A tyrosine on a helix, with acidic and small nonpolar residues nearby, marks the binding site on the target, a DUF1871 domain-containing protein from Bacilli. The binder is an antibody Fv. All structures are modelled, and each effect comes from comparing predicted interfaces, not from measurement.

Target: MNQMDNIEMNQKCVHLLEQWDPFSYGTDSYSTETADVVAALQNIDDPTTLAKVIQRVYEYSFEQWIPFEQCVAIAYKLIAVKFEAKCII

Starting design: VH: EVQLVESGGGLVQPKGSLKLSCAASGFTFDDYIENWVRQAPGKGLEWVARIRDKSKNYATYYADSVKDRFTISRDDSQSMLYLQMNNLKTEDTAMYYCVRHPAGIYFFLSGGGVDYWGQGTLVTVSA VL: DIQMTQSTSSLSASLGDRVTISCRASQDVRDFLNWYQQKPDGTVKVLIYYASKLQSGVPSRFSGSGSGTDYSLTISNLEQEDIATYFCQQVRISSSTFGGGTKLEIK

Computed backbone of the complex, before any changes:
Amino acid sequence: MNQMDNIEMNQKCVHLLEQWDPFSYGTDSYSTETADVVAALQNIDDPTTLAKVIQRVYEYSFEQWIPFEQCVAIAYKLIAVKFEAKCII
Amino acid sequence: EVQLVESGGGLVQPKGSLKLSCAASGFTFDDYIENWVRQAPGKGLEWVARIRDKSKNYATYYADSVKDRFTISRDDSQSMLYLQMNNLKTEDTAMYYCVRHPAGIYFFLSGGGVDYWGQGTLVTVSA
Amino acid sequence: DIQMTQSTSSLSASLGDRVTISCRASQDVRDFLNWYQQKPDGTVKVLIYYASKLQSGVPSRFSGSGSGTDYSLTISNLEQEDIATYFCQQVRISSSTFGGGTKLEIK
Repeated sequence: MNQMDNIEMNQKCVHLLEQWDPFSYGTDSYSTETADVVAALQNIDDPTTLAKVIQRVYEYSFEQWIPFEQCVAIAYKLIAVKFEAKCII
Repeated sequence: EVQLVESGGGLVQPKGSLKLSCAASGFTFDDYIENWVRQAPGKGLEWVARIRDKSKNYATYYADSVKDRFTISRDDSQSMLYLQMNNLKTEDTAMYYCVRHPAGIYFFLSGGGVDYWGQGTLVTVSA
Repeated sequence: DIQMTQSTSSLSASLGDRVTISCRASQDVRDFLNWYQQKPDGTVKVLIYYASKLQSGVPSRFSGSGSGTDYSLTISNLEQEDIATYFCQQVRISSSTFGGGTKLEIK
């Protein structure tokens, strides 16, 4: 298997966030939020820290917040993709 | 570089109407939230209206003081922001600024960009 | 709506001074708060966003702090060009209200 580069990691994370659809607005309703979260992911390795970022990003955009547990769940998925990209064999 | 240029201000009588324009250039207009902010002579800044980007279905928001009298709109193909002002009152006299805001807030590269303010256009509502 | 209060409407200080401008929100704004500088000619620029993040190109003598309902802008080593009016704005909700402003003058 070829190593996952940063472009492929970002694309997978964008897809995960688009499919997450936390407000049921449809998968194409979150382009700004997914960009913000993927940018934040570059420098965050801790899922709890990333979850706080996710909550605030969506709160800024929609003036509603997502329960923290849901933000933690998606944060773990994103961090898993990030660590898969770093584990090159 | 980035420019926001307001126009359409002028002198108008109470109960009159006026339409302001803001021409944007030097950035991808579609990716930004657009606002009108006003400043009455000798007073502070007052947010007037906001229109969201396409990803938020161009949702609009208004200050209570202008609700039902003002309509914000945008034309992404021409990179234009508008404010239709109806039933004008003397308290609407102000400098009106076009202000872009980033569509997202993120902690690191703030690439959603810098808030940018136009030079303003003066609206005077006087009998 | 969220009301923003800047309790000091004007402030006079000397070159080289450290000044702090306060901003209080009527409810928690969760760090969604910006600081703006309006020069005497009317031009406005952002100094600080997200309560404490310095905008690119803004001198490091400007800093933002606070949380919840209480926020501050600090200017260290005051310079002549810092003569301006400073506004806070909450951007937590779309009705993004401003504080009343604090006019800074240098003696």

Numbering runs sequentially along each chain. Binder residues are labelled heavy or light, and all others belong to the target.

At the start, that tyrosine, Y60, lies against heavy I105 and light F32 and hydrogen-bonds to the backbone of heavy P102. Heavy I105 and Y106 in CDR-H3 meet D36. Salt bridges join heavy K56 to E33 and light R30 and R92 to E59, while light S94 hydrogen-bonds to E63. This design serves as the first lead.

## Mutant 1: CDR-H3

Heavy A103K, I105L and S110T together outperform the starting design in silico. Heavy K103 rests against T32, which alanine only grazed. Heavy L105 keeps the backbone hydrogen bond to D36 and extends its packing from Y60 to R56 and V57, while heavy 110 stays off the target. Fuller packing plausibly explains the gain, though no edit is isolated. This mutant becomes the current lead.

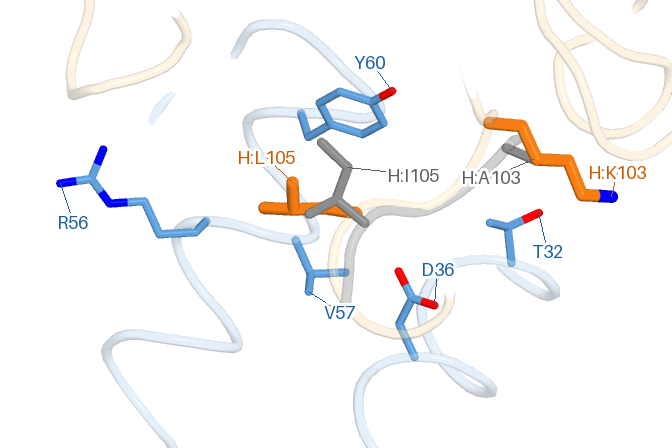
Heavy I105L and A103K near T32, D36, R56, V57 and Y60, with old side chains gray, new ones orange and target residues blue. Here and below, any dashes link polar atoms that lie close in one sampled model; the description keeps to bonds found in a majority of the models.

## Mutant 2: CDR-H3 and CDR-L3

Heavy F107W with light R92Q and I93L is expected to reduce affinity. Neutral glutamine gives up the salt bridge to E59, and light R30 and F32 stop packing on R56. These losses apparently outweigh a new backbone hydrogen bond from light L93 to E63. Heavy W107, like the phenylalanine before it, only brushes the target.

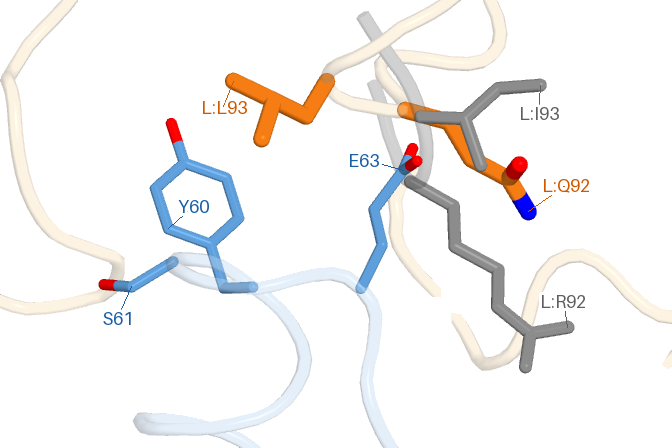
Light I93L and R92Q near Y60, S61 and E63, with the old binder laid onto the new pose.

## Mutant 3: CDR-H2 and CDR-L3

The combination of heavy D53E, heavy S55V and light S94Y underperforms badly in silico. The complex cannot be placed with confidence, so only the old contacts offer clues. Both serines made hydrogen bonds, heavy S55 to T32 and light S94 to E63. Valine has no hydroxyl, and tyrosine holds its own much farther out. Heavy D53 had little contact to lose.

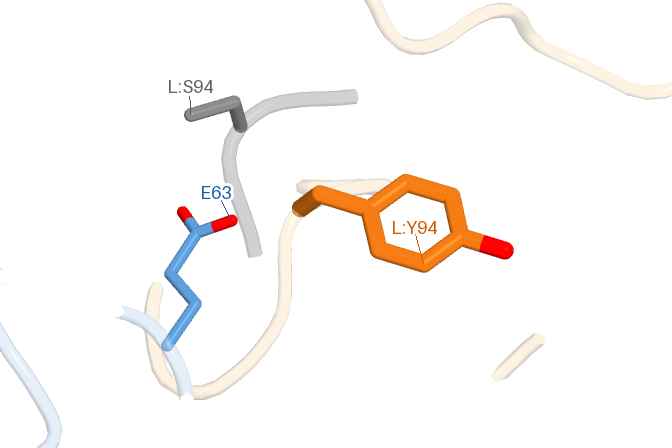
Light S94Y beside E63.

## Mutant 4: CDR-L3

Light V91F alone is predicted to boost binding. Valine had no lasting contact, whereas the longer phenylalanine reaches Y60, probably supplying a favorable aromatic surface. Heavy H101 now also packs against and hydrogen-bonds to Y60, although light F32 leaves R56. The edit is carried forward.

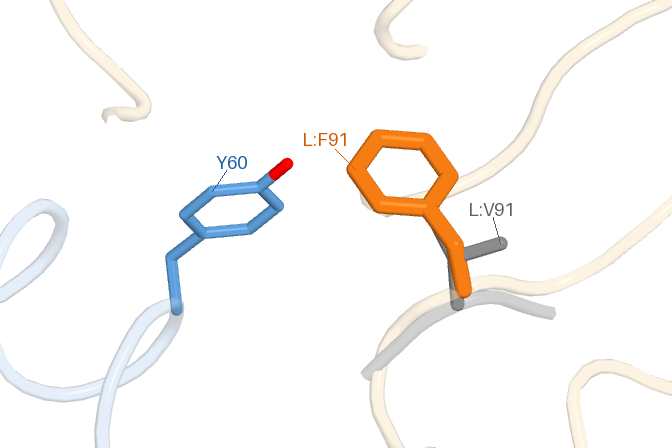
Light V91F beside Y60.

## Mutant 5: CDR-H3 and CDR-L3

Heavy K103I and L105V with light S94R are expected to reduce affinity sharply. No reliable pose emerges. In the current lead, these positions cover T32, the patch formed by R56, V57 and Y60, and E63, respectively. Valine may be too short for that patch and arginine too long for the serine's place, but the causes cannot be separated.

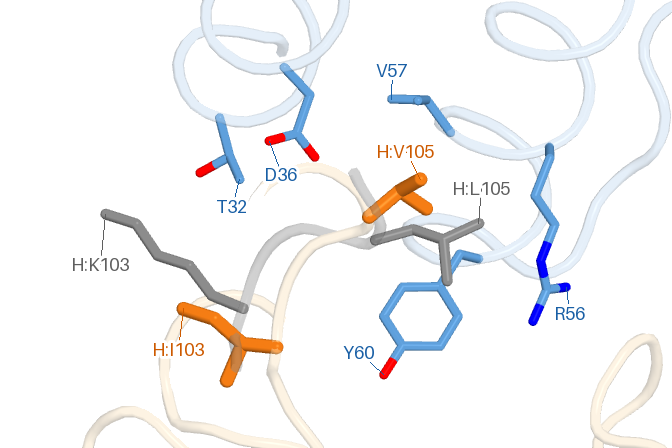
Heavy L105V and K103I near T32, D36, R56, V57 and Y60.

## Mutant 6: CDR-H3, CDR-L1 and CDR-L3

With heavy P102T and light R30G and R92K, the design falls far behind the current lead in silico. Its placement is uncertain. Both arginines formed salt bridges with E59; glycine removes one side chain entirely, and lysine keeps the charge with different geometry. Losing heavy P102 may also loosen the backbone that bonds to Y60.

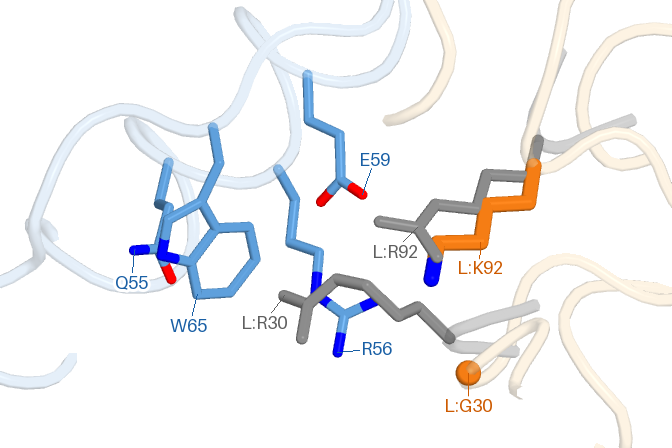
Light R30G and R92K near Q55, R56, E59 and W65, with the mutant laid onto the earlier pose.

## Mutant 7: CDR-H3 and CDR-L1

Heavy L105F and Y106P plus light F32H are predicted to diminish binding severely. The model finds no dependable arrangement. Heavy Y106 had covered D36, A39, A40 and V53 and bonded to D36 through its backbone, and proline lacks both the aromatic ring and the amide hydrogen. The other edits put more bulk against V57 and a more polar ring against Y60, which may also matter.

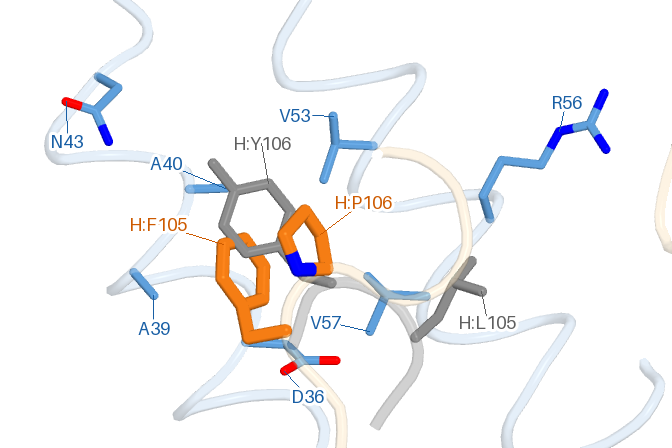
Heavy L105F and Y106P near D36, A39, A40, V53, R56 and V57, with the mutant laid onto the earlier pose.

## Mutant 8: CDR-H2 and CDR-H3

A mutant carrying heavy R52S, K56Q and Y106W underperforms by a wide margin in silico. Heavy W106 preserves the tyrosine's contacts, so suspicion falls on CDR-H2. Heavy S52 no longer reaches the backbone of S61. Heavy Q56 takes over that hydrogen bond but loses the lysine's salt bridge to E33 and its packing on F62.

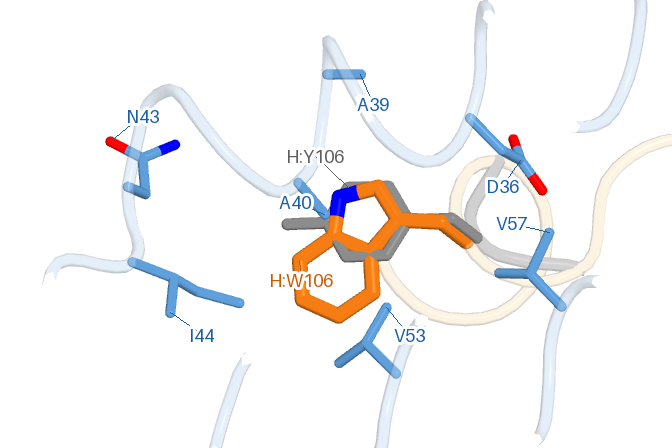
Heavy Y106W near D36, A39, A40, N43 and V53.

## Mutant 9: CDR-H3 and CDR-L3

Heavy H101Y and F108W with light I93V are expected to enhance affinity. Heavy W108 packs against Y60, where phenylalanine had no stable contact. Heavy Y101 gives up the histidine's hydrogen bond and only skims Y60, while light V93 still rests on E63. The broad indole is a likely, though unisolated, source of the gain. All three edits enter the current lead.

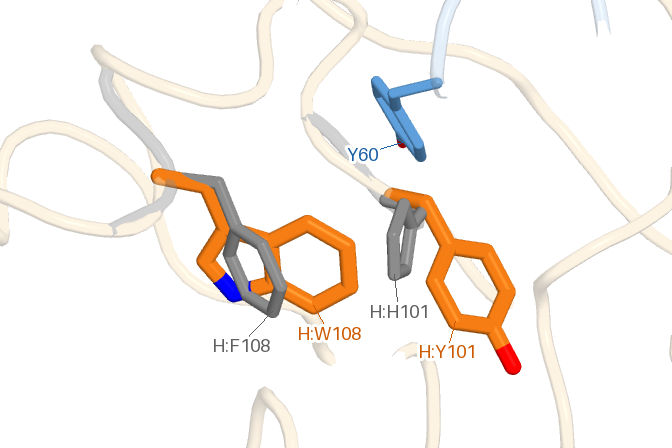
Heavy H101Y and F108W around Y60.

## Mutant 10: CDR-H3 and CDR-L3

Reverting with heavy L105I, heavy T110S and light V93I is predicted to diminish binding. Heavy I105 retains V57 and Y60 but loses R56, and the backbone of heavy F107 releases its hydrogen bond to D36. Light R30 gains one to Q55. Contacts at the other two edited positions are unchanged, which suggests, as mutant 1 does, that leucine fits better than its β-branched isomer.

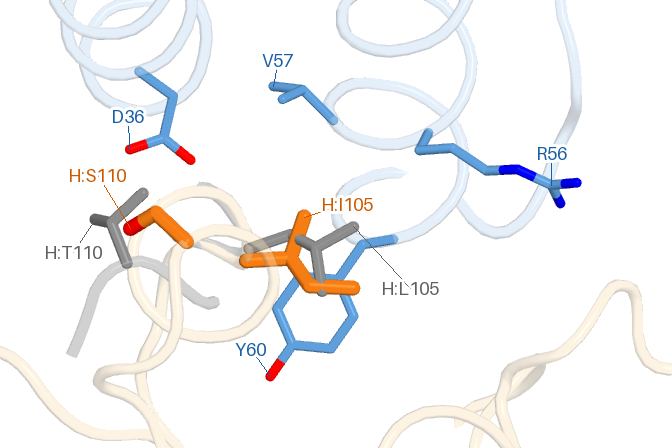
Heavy L105I and T110S, shown with D36, R56, V57 and Y60.

## Mutant 11: CDR-H2 and CDR-H3

Heavy K56L, G104H and L105N underperform heavily in silico. Heavy H104 adds packing on T32 and D36 and a hydrogen bond to D36, but the pose shifts. Heavy Y106 loses A40, V53 and its backbone bond to D36, while heavy N105 loses R56 and V57. Heavy L56 keeps F62 but cannot pair with E33. A side chain in place of the glycine may push the loop off its seat.

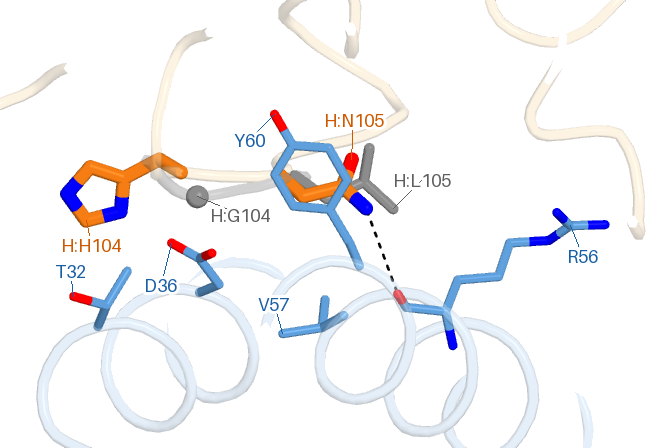
Heavy L105N and G104H near T32, D36, R56, V57 and Y60.

## Mutant 12: CDR-L3

Light S94T leaves predicted binding essentially unchanged. Threonine keeps both the backbone and side-chain hydrogen bonds to E63, although light V93 stops packing there. A small hydroxyl residue appears sufficient, with or without the methyl group. The current lead keeps serine.

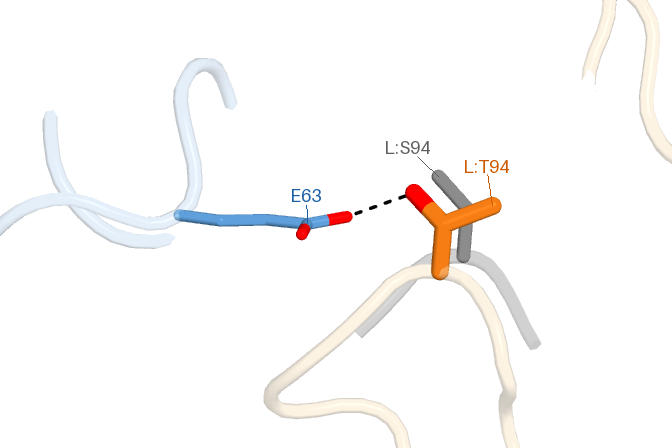
Light S94T beside E63.

## Mutant 13: CDR-H2 and CDR-H3

A large drop in affinity is expected from heavy K56I, P102K and K103L. The binder adopts a different pose, with heavy I56 on T32, A35 and D36 instead of E33 and F62. Heavy K102 loses the backbone bond to Y60, and heavy L103 leaves T32. As in mutants 8 and 11, a neutral residue at heavy 56 accompanies the loss, though never as the only edit.

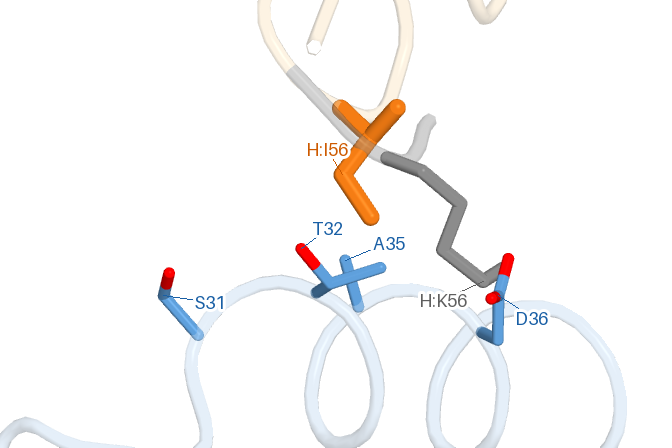
Heavy K56I near S31, T32, A35 and D36, with the old binder laid onto the new pose.

## Mutant 14: CDR-H3 and CDR-L1

Heavy Y106M and F107L with light F32L are predicted to diminish binding greatly. Heavy M106 keeps D36 and A40 but not A39 or V53, and heavy L107 loses the backbone bond to D36. Light L32 leaves E59 and scarcely meets Y60, while light R30 and F91 lose packing on R56 and Y60, respectively. Aliphatic side chains seem unable to cover the surface that these rings did.

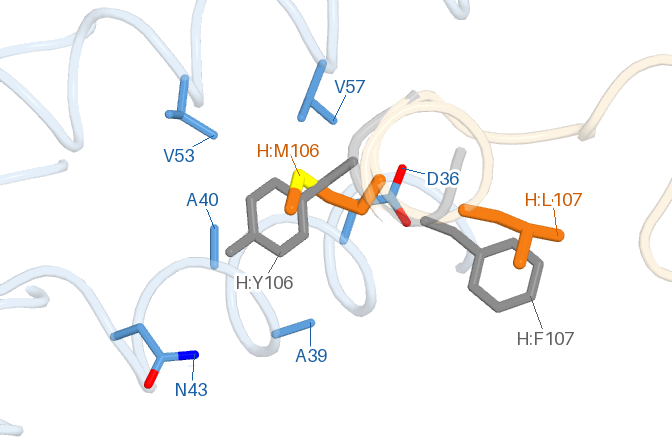
Heavy Y106M and F107L near D36, A39, A40 and V53.

## Mutant 15: CDR-H3 and CDR-L3

Heavy D115I with light V93I and S94T outperforms the current lead in silico. The contacts do not explain why. Heavy 115 stays clear of the target, light I93 touches E63 less than valine did, and light T94 keeps the serine's hydrogen bonds. Light S94T was neutral alone, so an indirect effect of the other edits or of the combination is possible. All three are carried forward.

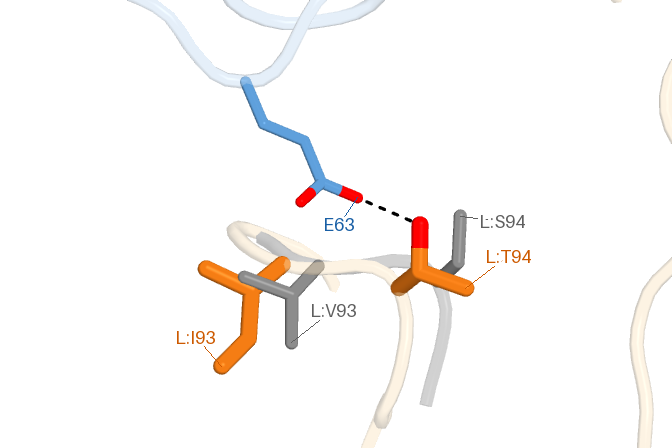
Light S94T and V93I beside E63.

## Mutant 16: CDR-H3 and CDR-L1

Heavy L105N and Y106N with light D31E are expected to reduce affinity substantially. Heavy N105 keeps the leucine's contacts here, but heavy N106 only grazes D36, leaving A39, A40 and V53. Light E31 loses a marginal contact with R56. Heavy K103 leaves T32, and backbone bonds from heavy F107 to D36 and light R30 to R56 disappear. New contacts from heavy R50 to E63 and heavy R52 to Y60 and S61 apparently cannot make up for the lost nonpolar cover.

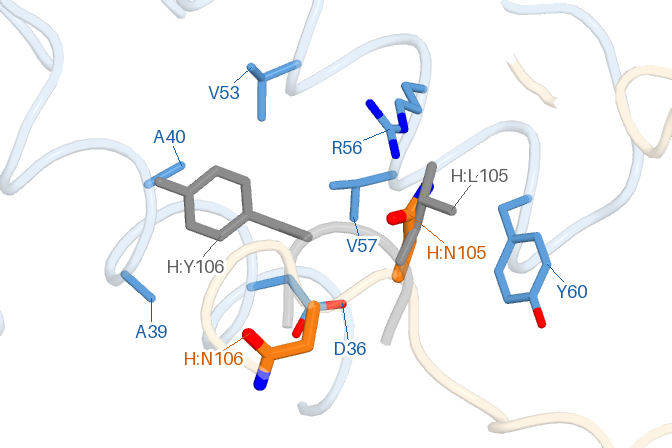
Heavy L105N and Y106N near D36, A39, A40, V53, R56, V57 and Y60.

## Mutant 17: CDR-L1

On its own, light F32T underperforms in silico. Phenylalanine lay across E59 and Y60, whereas the short threonine hardly reaches Y60, and light R30 loses its packing on R56. Leucine showed the same pattern in mutant 14, suggesting that the ring both covers the target and supports its neighbor.

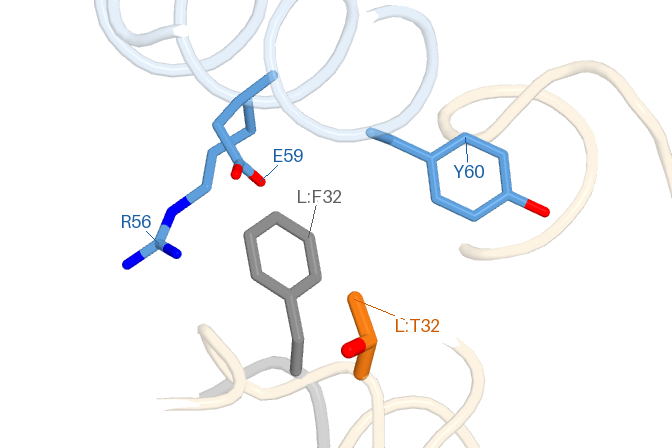
Light F32T near R56, E59 and Y60.

## Mutant 18: CDR-H2 and CDR-H3

Heavy D53E, P102K and Y106S are predicted to diminish binding markedly. Heavy K102 keeps the backbone bond to Y60, and heavy S106 hydrogen-bonds to D36 but abandons A39, A40 and V53. Heavy E53 drifts from T32, and heavy S55 and F107 lose their bonds to T32 and D36. Gains by heavy R50 at E63, light R30 at Q55 and light F32 at R56 do not compensate, probably because the nonpolar patch is again uncovered.

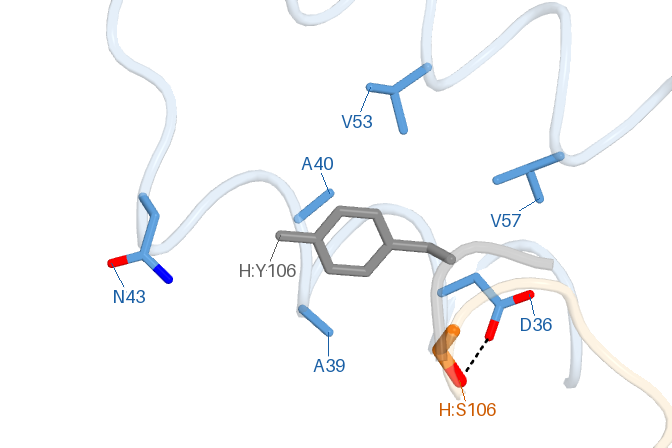
Heavy Y106S near D36, A39, A40 and V53.

## What the target wants

Mutant 15 is the best design overall. It far outperforms the start in silico, and its interface is predicted with confidence. It carries heavy H101Y, A103K, I105L, F108W, S110T and D115I, and light V91F and S94T.

Final design: VH: EVQLVESGGGLVQPKGSLKLSCAASGFTFDDYIENWVRQAPGKGLEWVARIRDKSKNYATYYADSVKDRFTISRDDSQSMLYLQMNNLKTEDTAMYYCVRYPKGLYFWLTGGGVIYWGQGTLVTVSA VL: DIQMTQSTSSLSASLGDRVTISCRASQDVRDFLNWYQQKPDGTVKVLIYYASKLQSGVPSRFSGSGSGTDYSLTISNLEQEDIATYFCQQFRITSSTFGGGTKLEIK

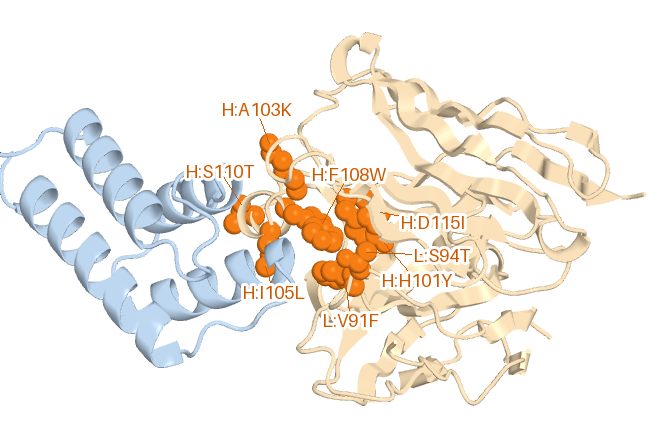
The final complex, with the target pale blue, the binder pale orange and side chains that differ from the start as orange spheres.

The predictions favor enclosing Y60 in nonpolar and aromatic side chains. Phenylalanines at light 32 and 91 have the clearest support, each from a single edit. Tryptophan at heavy 108 and leucine at heavy 105 add to the enclosure, the leucine also covering R56 and V57. Heavy 106 appears to need a large aromatic residue over A39, A40 and V53, with the backbone of heavy 105 to 107 bonding to D36.

Around this core, the models favor lysine at heavy 56 for E33, arginines at light 30 and 92 for E59, and serine or threonine at light 94 for E63. Heavy R52, S55, P102 and K103 hold S61, Y60 and T32. Most of these preferences are inferred from combined edits.

The predictions argue against neutralizing those basic residues, shrinking the aromatic ones, adding bulk at heavy G104 or putting proline in the stretch that meets D36. New hydrogen bonds and salt bridges elsewhere do not rescue mutants that give up this packing.